A tyrosine on a beta strand, flanked by a loop histidine and a pair of arginines, was the landmark of this site on the copper transport protein YcnJ from Comamonadaceae (the sequence may represent one domain). The binder was a nanobody, numbered sequentially along its chain. Every structure and binding effect described here was computed, and nothing was measured.

Target sequence: MASCLVAVLALAGTSAAWAHAALVKSEPARRATLSKPPPQVRLWFNERLEPAYATISVIRDGAGPVATSKAQVDKDDPKLLVLPLPVLVPGAYTVKYRVLSVDGHTVDYGYTFSVESGGAGK

Starting nanobody: QVQLQESGGGLVQAGGSLRLSCKASGISVSRYMGTWYRQAPGKERELVALIAVSGDTFTVDSVKGRFTISRDNVQNTVYLEMNNLKPEDTAVYYCNAQISGTVDDYWGQGTQVTVSS

Co-folded model of the target and the binder:
Amino acid sequence: MASCLVAVLALAGTSAAWAHAALVKSEPARRATLSKPPPQVRLWFNERLEPAYATISVIRDGAGPVATSKAQVDKDDPKLLVLPLPVLVPGAYTVKYRVLSVDGHTVDYGYTFSVESGGAGK
Amino acid sequence: QVQLQESGGGLVQAGGSLRLSCKASGISVSRYMGTWYRQAPGKERELVALIAVSGDTFTVDSVKGRFTISRDNVQNTVYLEMNNLKPEDTAVYYCNAQISGTVDDYWGQGTQVTVSS
Repeated sequence: MASCLVAVLALAGTSAAWAHAALVKSEPARRATLSKPPPQVRLWFNERLEPAYATISVIRDGAGPVATSKAQVDKDDPKLLVLPLPVLVPGAYTVKYRVLSVDGHTVDYGYTFSVESGGAGK
Repeated sequence: QVQLQESGGGLVQAGGSLRLSCKASGISVSRYMGTWYRQAPGKERELVALIAVSGDTFTVDSVKGRFTISRDNVQNTVYLEMNNLKPEDTAVYYCNAQISGTVDDYWGQGTQVTVSS
């Protein structure tokens, strides 16, 4: 009997590799150049976030940290982390974020965006 | 000095396949989170797929089931296997390397993928 070979069942043993939190989308986007200062940072992840361990910081390159309140996980979307911003001046900015993955690992990365010098009239 | 070099782009008919390669120098592919982004004309770069230092992978919904990210530590290369390509996949594809705990944002030069209908 040429058993339909259960080696095939072993092939089905791969698990989805979704255990790590991953940044899916950001606003401002990674490496965006904005004509107007953004009112907030919004980070969308592939999985729900643990609010107690989720942070965003924003640094103006060459000048230091931007003073902000604490980032909050959105009440209607548990995968969305939001940080309200003060009015940003033109310049280059670094966003750093740290979140706790569902699998217990800390995810800690960053990206940049810039705000153009105001061509918004005078 | 960390450098990334993409290859494998080109013109392909809808339904076709391509494999993009991102060869790294100056750092081992096992030491960073490898990512693929794409940018269509007039649009912002968007995430396509990533592979964490752990080897865990993530692929965005629009390409899930069609694209697979992987890495080969011997070749020091991150791959993007693209199957069942559609015209909306037409873009410049960029590989990117991110080191945990830093804002090390290393990019390749980009490779054009054009999918004709």

In the starting model, the nanobody's CDR3 lay along the target strand carrying Tyr109, CDR2 faced the target's His20 loop, and its framework residues Tyr37 and Trp107 met the target's Arg30. Each variant was built on and compared with the reference, meaning the best design up to that point. Substitutions always refer to the nanobody.

Q98E put a negative charge on CDR3's Gln98, which rested against the target's Tyr109. The variant was predicted to bind worse. It gave no reliable complex, leaving no contacts to explain the loss, but the similar shapes of the two side chains suggested that the neutral amide mattered.

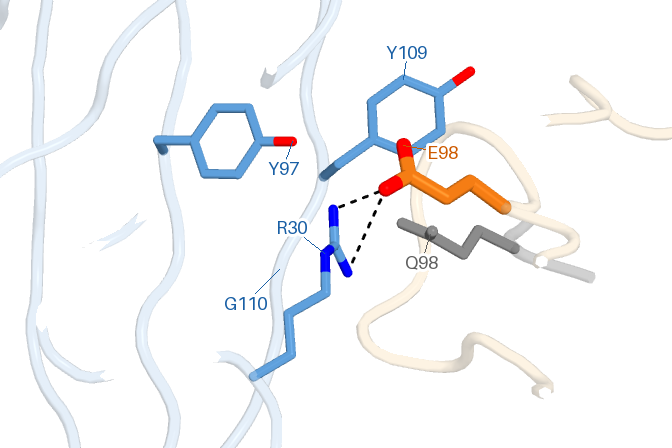
Q98E near the target's Arg30 and Tyr109, with the old side chain gray, the new one orange and target residues blue. Dashes in these pictures mark polar contacts in a single prediction; the text goes by what most predictions agree on, which may be fewer bonds.

F58L, Q98I and S100V placed aliphatic side chains where CDR2's Phe58 touched the target's Val24 and Asn46, and where CDR3's Gln98 and Ser100 touched its Tyr109. Predicted binding was worse. The placement was uncertain, and no single substitution could be blamed.

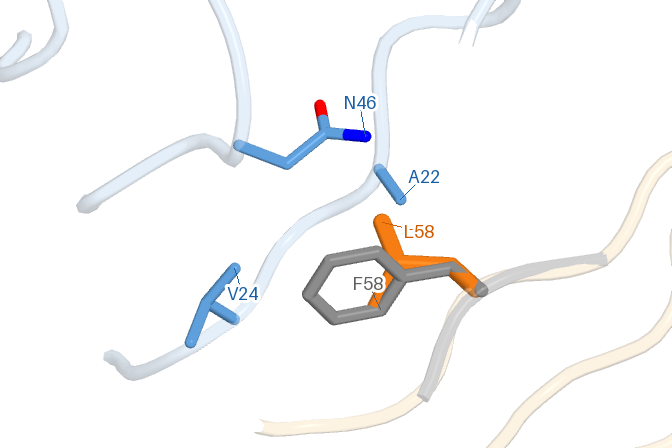
F58L, laid onto the earlier pose, with the target's Ala22, Val24 and Asn46.

S54T, D56Y and Q98W enlarged three side chains. In CDR2, Ser54 only grazed the target's His20, while Asp56 hydrogen-bonded to it and sat near the target's like-charged Asp103; Gln98 met the target's Tyr109. This combination was predicted to bind worse and did not dock convincingly. Crowding was one possible cause.

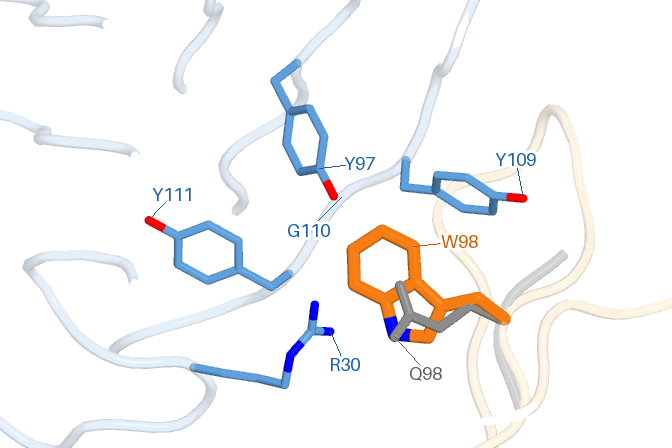
Q98W, laid onto the earlier pose, with the target's Arg30, Tyr109 and Tyr111.

M33Q, S100A and D105S altered CDR1's Met33 and CDR3's Ser100, both against the target's Tyr109, along with CDR3's Asp105, which formed a salt bridge to the target's Arg31. The prediction was for worse binding, with no dependable pose. Losing the charge pair may have contributed, though it was not isolated here.

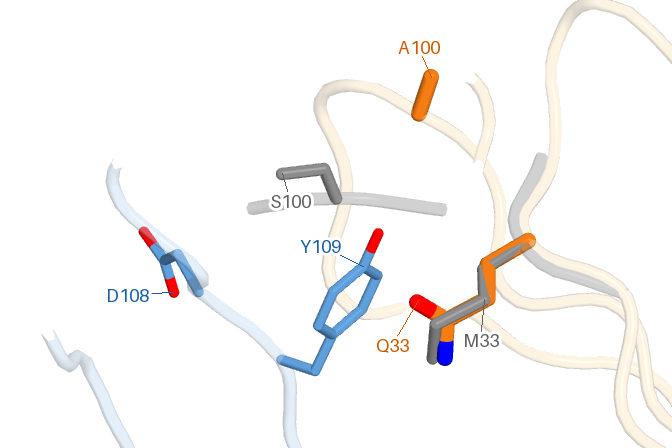
M33Q and S100A, laid onto the earlier pose, with the target's Asp108 and Tyr109.

F58L alone removed the aromatic ring lying against the target's Val24 and Asn46. It was predicted to bind worse. The model could not place the nanobody with confidence, but leucine probably covered this patch less well than a flat ring.

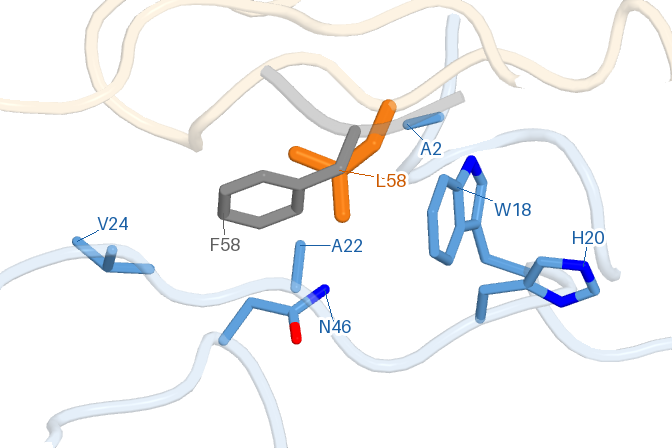
F58L with the target's Ala22, Val24 and Asn46.

M33F exchanged the flexible methionine touching the target's Tyr109 for a rigid ring. Modelled binding came out worse, and the complex was poorly defined. Aromatic rings often pair well, but this space may have required methionine's slimmer shape.

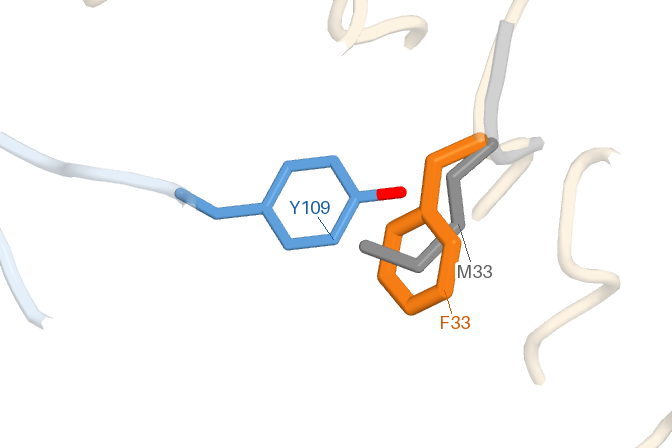
M33F, laid onto the earlier pose, beside the target's Tyr109.

A52E, S54D and D56T rearranged the charges of CDR2. Ala52 had no consistent contact, Ser54 brushed the target's His20, and Asp56 bonded to that histidine close to the target's Asp103. The variant was predicted to bind far better and became the reference. Glu52 reached the target's His20 and hydrogen-bonded to its Tyr109, Asp54 took over the bond to His20, and Thr56 rested on Ala19 and His20, although the nanobody's Leu50 lost touch with the target's Ala22. The acids probably found better partners while a repulsion disappeared, but the credit belonged to the set.

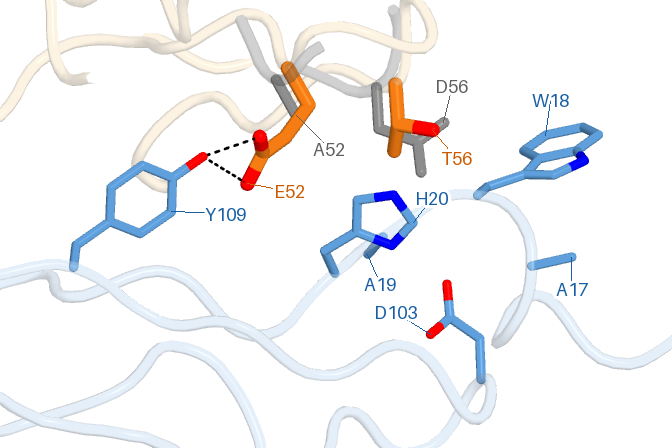
D56T and A52E with the target's Ala19, His20, Asp103 and Tyr109.

F58L was then made in this background, where Phe58 covered the target's Ala22, Val24 and Asn46. Predicted binding was far worse. Leu58 kept Asn46 and picked up Ala19 but left Ala22 and Val24, and the nanobody's Tyr37 no longer rested on the target's Arg30. The ring seemed to help seat the wider interface.

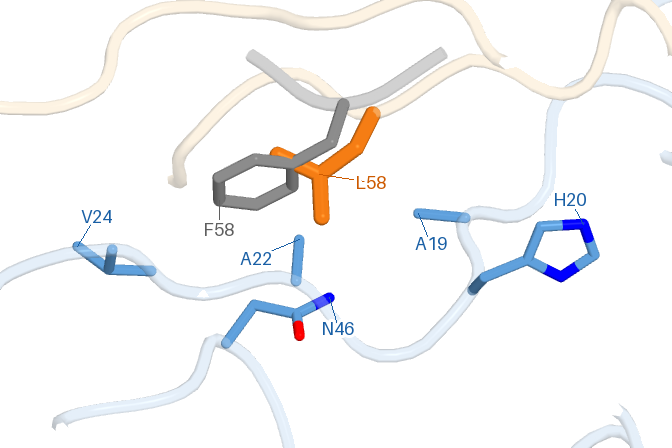
F58L with the target's Ala19, Ala22, Val24 and Asn46.

M33V, D54T and Q98Y replaced Met33 and Gln98, both touching the target's Tyr109, and Asp54, bonded to its His20. Together they were predicted to bind far worse. No trustworthy arrangement emerged, so their individual effects remained unknown.

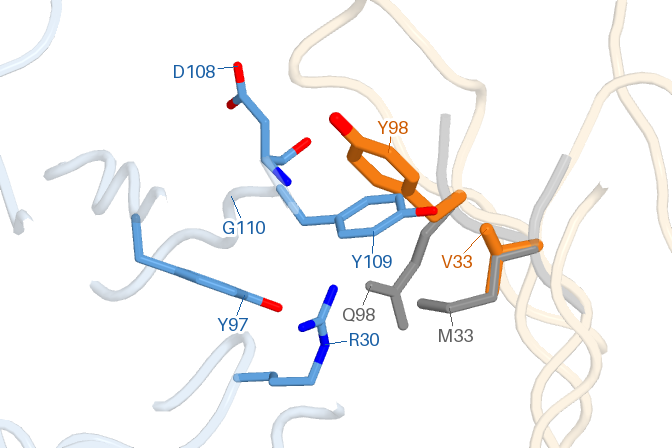
Q98Y and M33V, laid onto the earlier pose, with the target's Arg30, Asp108 and Tyr109.

Q98L swapped the amide beside the target's Tyr109 for a hydrophobic side chain of similar size. This variant was predicted to bind far worse. Leu98 still touched Tyr109 and also met the target's Arg30, so contact alone was insufficient. A group unable to hydrogen-bond probably suited that arginine poorly.

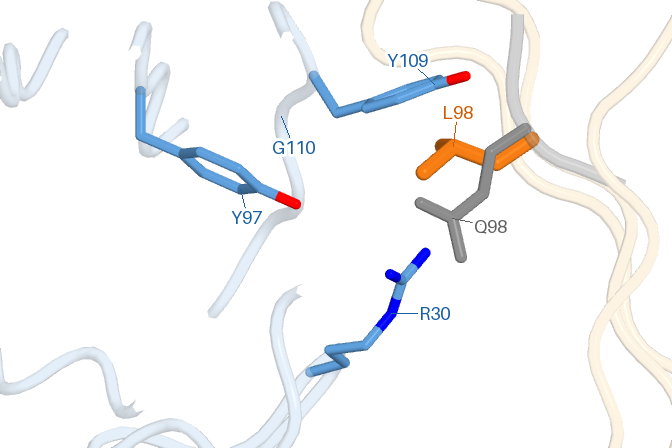
Q98L with the target's Arg30, Tyr109 and Gly110.

M33L kept the side chain against the target's Tyr109 hydrophobic but made it branched. The model predicted worse binding. Leu33 retained the same partner, so the contacts did not explain the drop; as with phenylalanine, shape may have mattered.

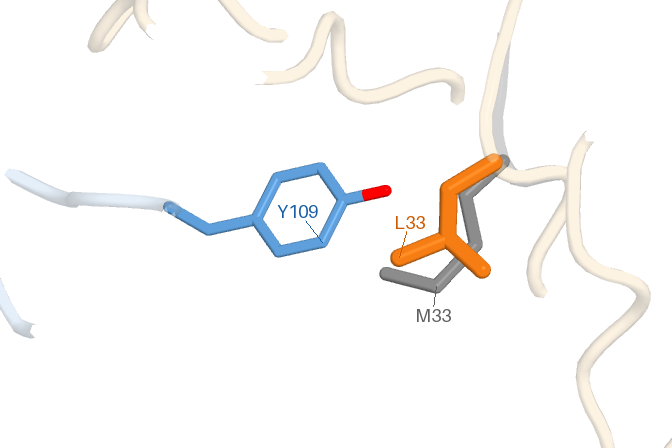
M33L beside the target's Tyr109.

D105I removed the carboxylate that, in this reference, paired with both Arg30 and Arg31 of the target. Binding was predicted to be far worse, and the docking became unreliable. Isoleucine could not balance those positive charges, which likely cost the nanobody an anchor.

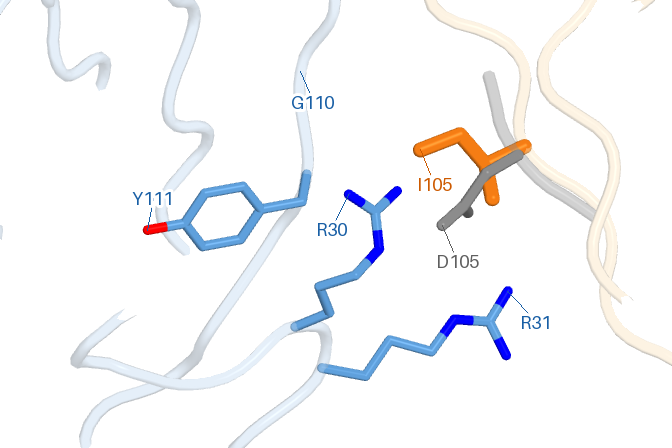
D105I, laid onto the earlier pose, with the target's Arg30 and Arg31.

Q98N shortened the side chain against the target's Tyr109 while preserving its amide. Predicted binding was about the same, and the reference was retained. Asn98 still touched Tyr109 and hydrogen-bonded to the target's Arg30 and Gly110 backbone. Elsewhere, the nanobody's Thr56 gained a bond to the target's His20, while its Asp105 lost the salt bridge to Arg31. Given the glutamate and leucine results, the neutral amide appeared more important than its length.

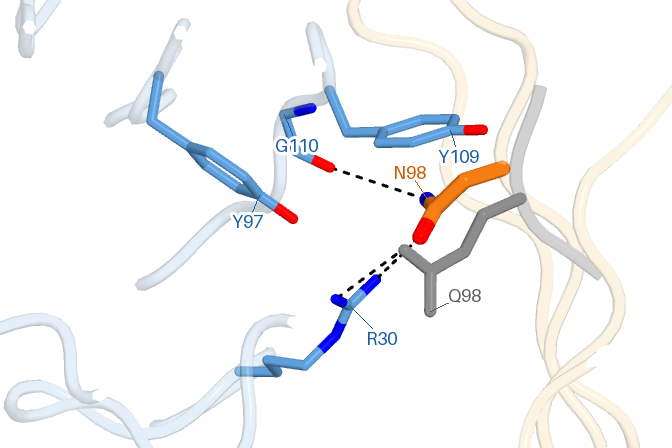
Q98N with the target's Arg30, Tyr109 and Gly110.

T56I put a larger, nonpolar side chain in place of the threonine resting on the target's Ala19 and His20. It was predicted to bind better and was carried forward as the reference. Ile56 kept both contacts and reached the target's Trp18, plausibly burying more hydrophobic surface.

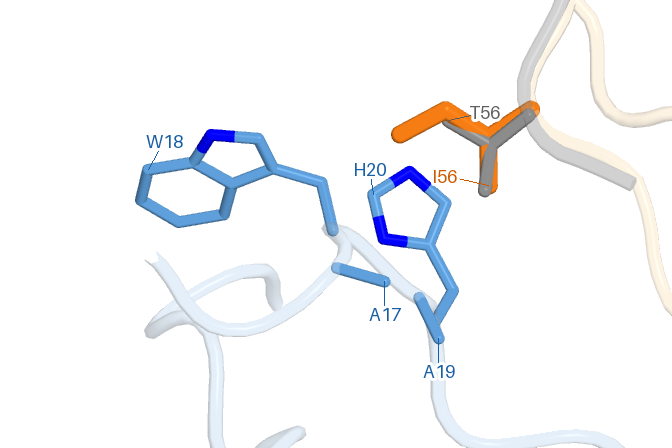
T56I with the target's Trp18, Ala19 and His20.

I56D, Q98A and S100P came next. Ile56 lay against the target's Trp18, Ala19 and His20, while Gln98 and Ser100, both touching its Tyr109, now hydrogen-bonded to its Arg30 and Asp108 backbone, respectively. The variant was predicted to bind far worse. Ala98 and Pro100 stayed against Tyr109 without those bonds. Asp56 bonded to the His20 backbone but lost Trp18 and brought a negative charge back near the target's Asp103. Any of these changes could have contributed.

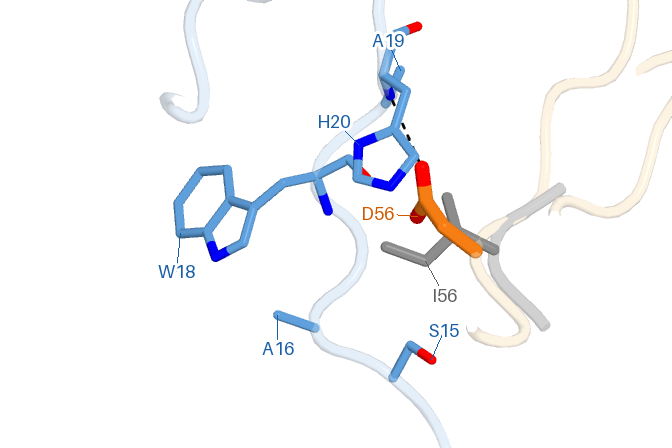
I56D with the target's Trp18, Ala19 and His20.

S100M lengthened the residue that touched the target's Tyr109 and bonded to its Asp108 backbone. Predicted binding was essentially unchanged, so Ser100 stayed. Met100 leaned on both target residues without the hydrogen bond, suggesting that the bond was dispensable or that added packing compensated.

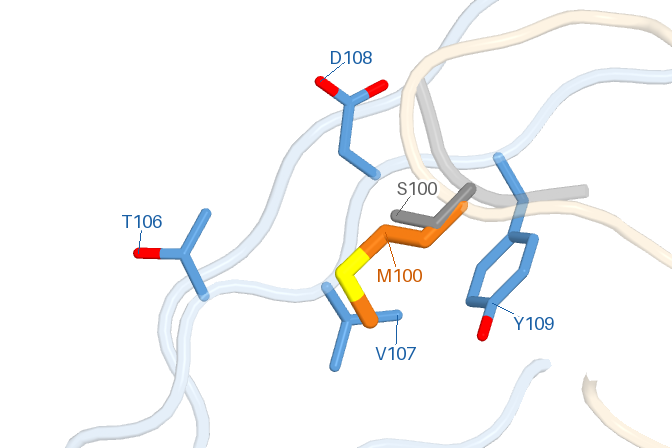
S100M with the target's Asp108 and Tyr109.

D105S, by itself, put a small, neutral, polar residue in place of the aspartate bridging the target's Arg30 and Arg31. The result was far worse predicted binding. The nanobody moved, leaving Ser105 only glancing off the target's His105, and its Leu47, Asp54 and Ile56 lost their packing against the target's Val24, His20 and Ala19, respectively. With isoleucine also unfavorable, the negative charge seemed to hold the orientation.

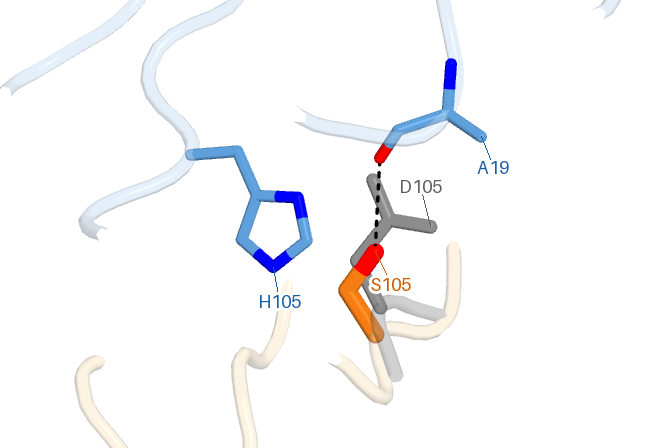
D105S, with the old binder laid onto the new pose, and the target's Ala19 and His105.

D54H replaced the aspartate hydrogen-bonded to the target's His20. This variant was predicted to bind far worse. His54 made no lasting contact, and the nanobody's Ile56 lost the target's Ala19, although its Glu52 gained a bond to His20. A compact carboxylate was probably a better acceptor for that histidine than another imidazole.

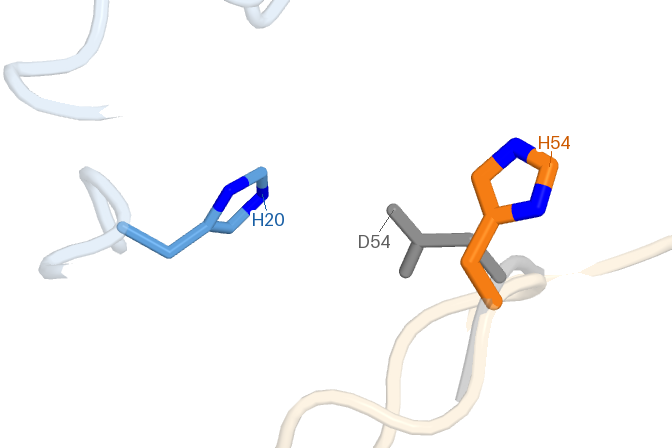
D54H beside the target's His20.

V103A trimmed CDR3's Val103, which lay against the target's Thr94 and Lys96. Binding was predicted to be better, making this the reference. Ala103 met the target's Gly110 and Tyr111 instead. The nanobody's Gly101 backbone gained a hydrogen bond to the target's Lys96, and its Thr102 paired backbone to backbone with the target's Gly110. The smaller side chain probably let CDR3 settle closer to the strand.

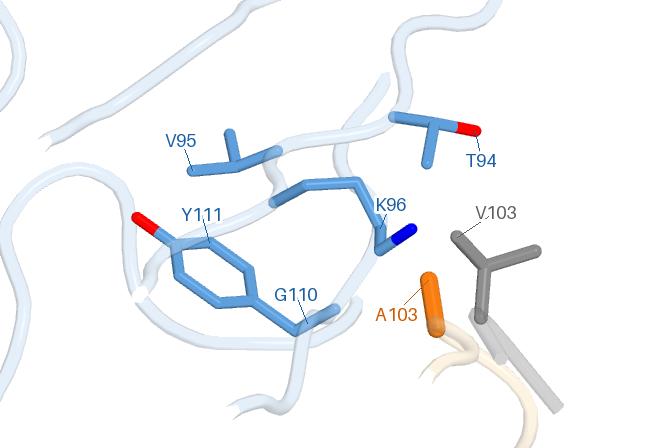
V103A with the target's Thr94, Lys96, Gly110 and Tyr111.

That variant was the best overall, carrying A52E, S54D, D56I and V103A relative to the start. It was predicted to bind far better than the starting nanobody, with a confidently modelled interface, although Ile56 no longer showed the contact with the target's Trp18.

Final nanobody: QVQLQESGGGLVQAGGSLRLSCKASGISVSRYMGTWYRQAPGKERELVALIEVDGITFTVDSVKGRFTISRDNVQNTVYLEMNNLKPEDTAVYYCNAQISGTADDYWGQGTQVTVSS

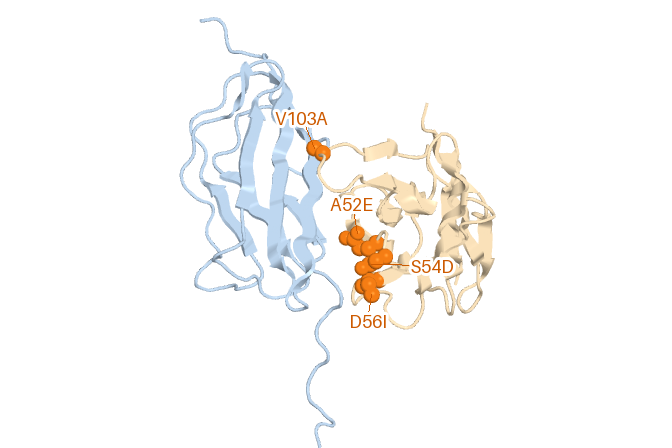
The final complex, with the target pale blue, the binder pale orange and side chains differing from the start as orange spheres.

The predictions favored acidic side chains in specific places: the binder's Asp105 against the target's Arg30 and Arg31, and its Asp54 against the target's His20. The binder's Glu52 linked His20 and Tyr109, though it was never tested alone. Around the target's Tyr109, the models preferred methionine at binder position 33 and a neutral amide at 98, while 100 accepted serine or methionine. They also favored the binder's Phe58 over the target's Ala22 and Val24, a hydrophobic isoleucine at 56 beside the His20 loop, and a small residue at 103 that left room for backbone pairing.

Predicted binding suffered when binder position 54 or 105 lost its acid, 58 lost its ring, 33 became leucine or phenylalanine, or 98 became acidic or hydrophobic. An acid at 56, near the target's Asp103, also looked worth avoiding, although that evidence came only from combined substitutions.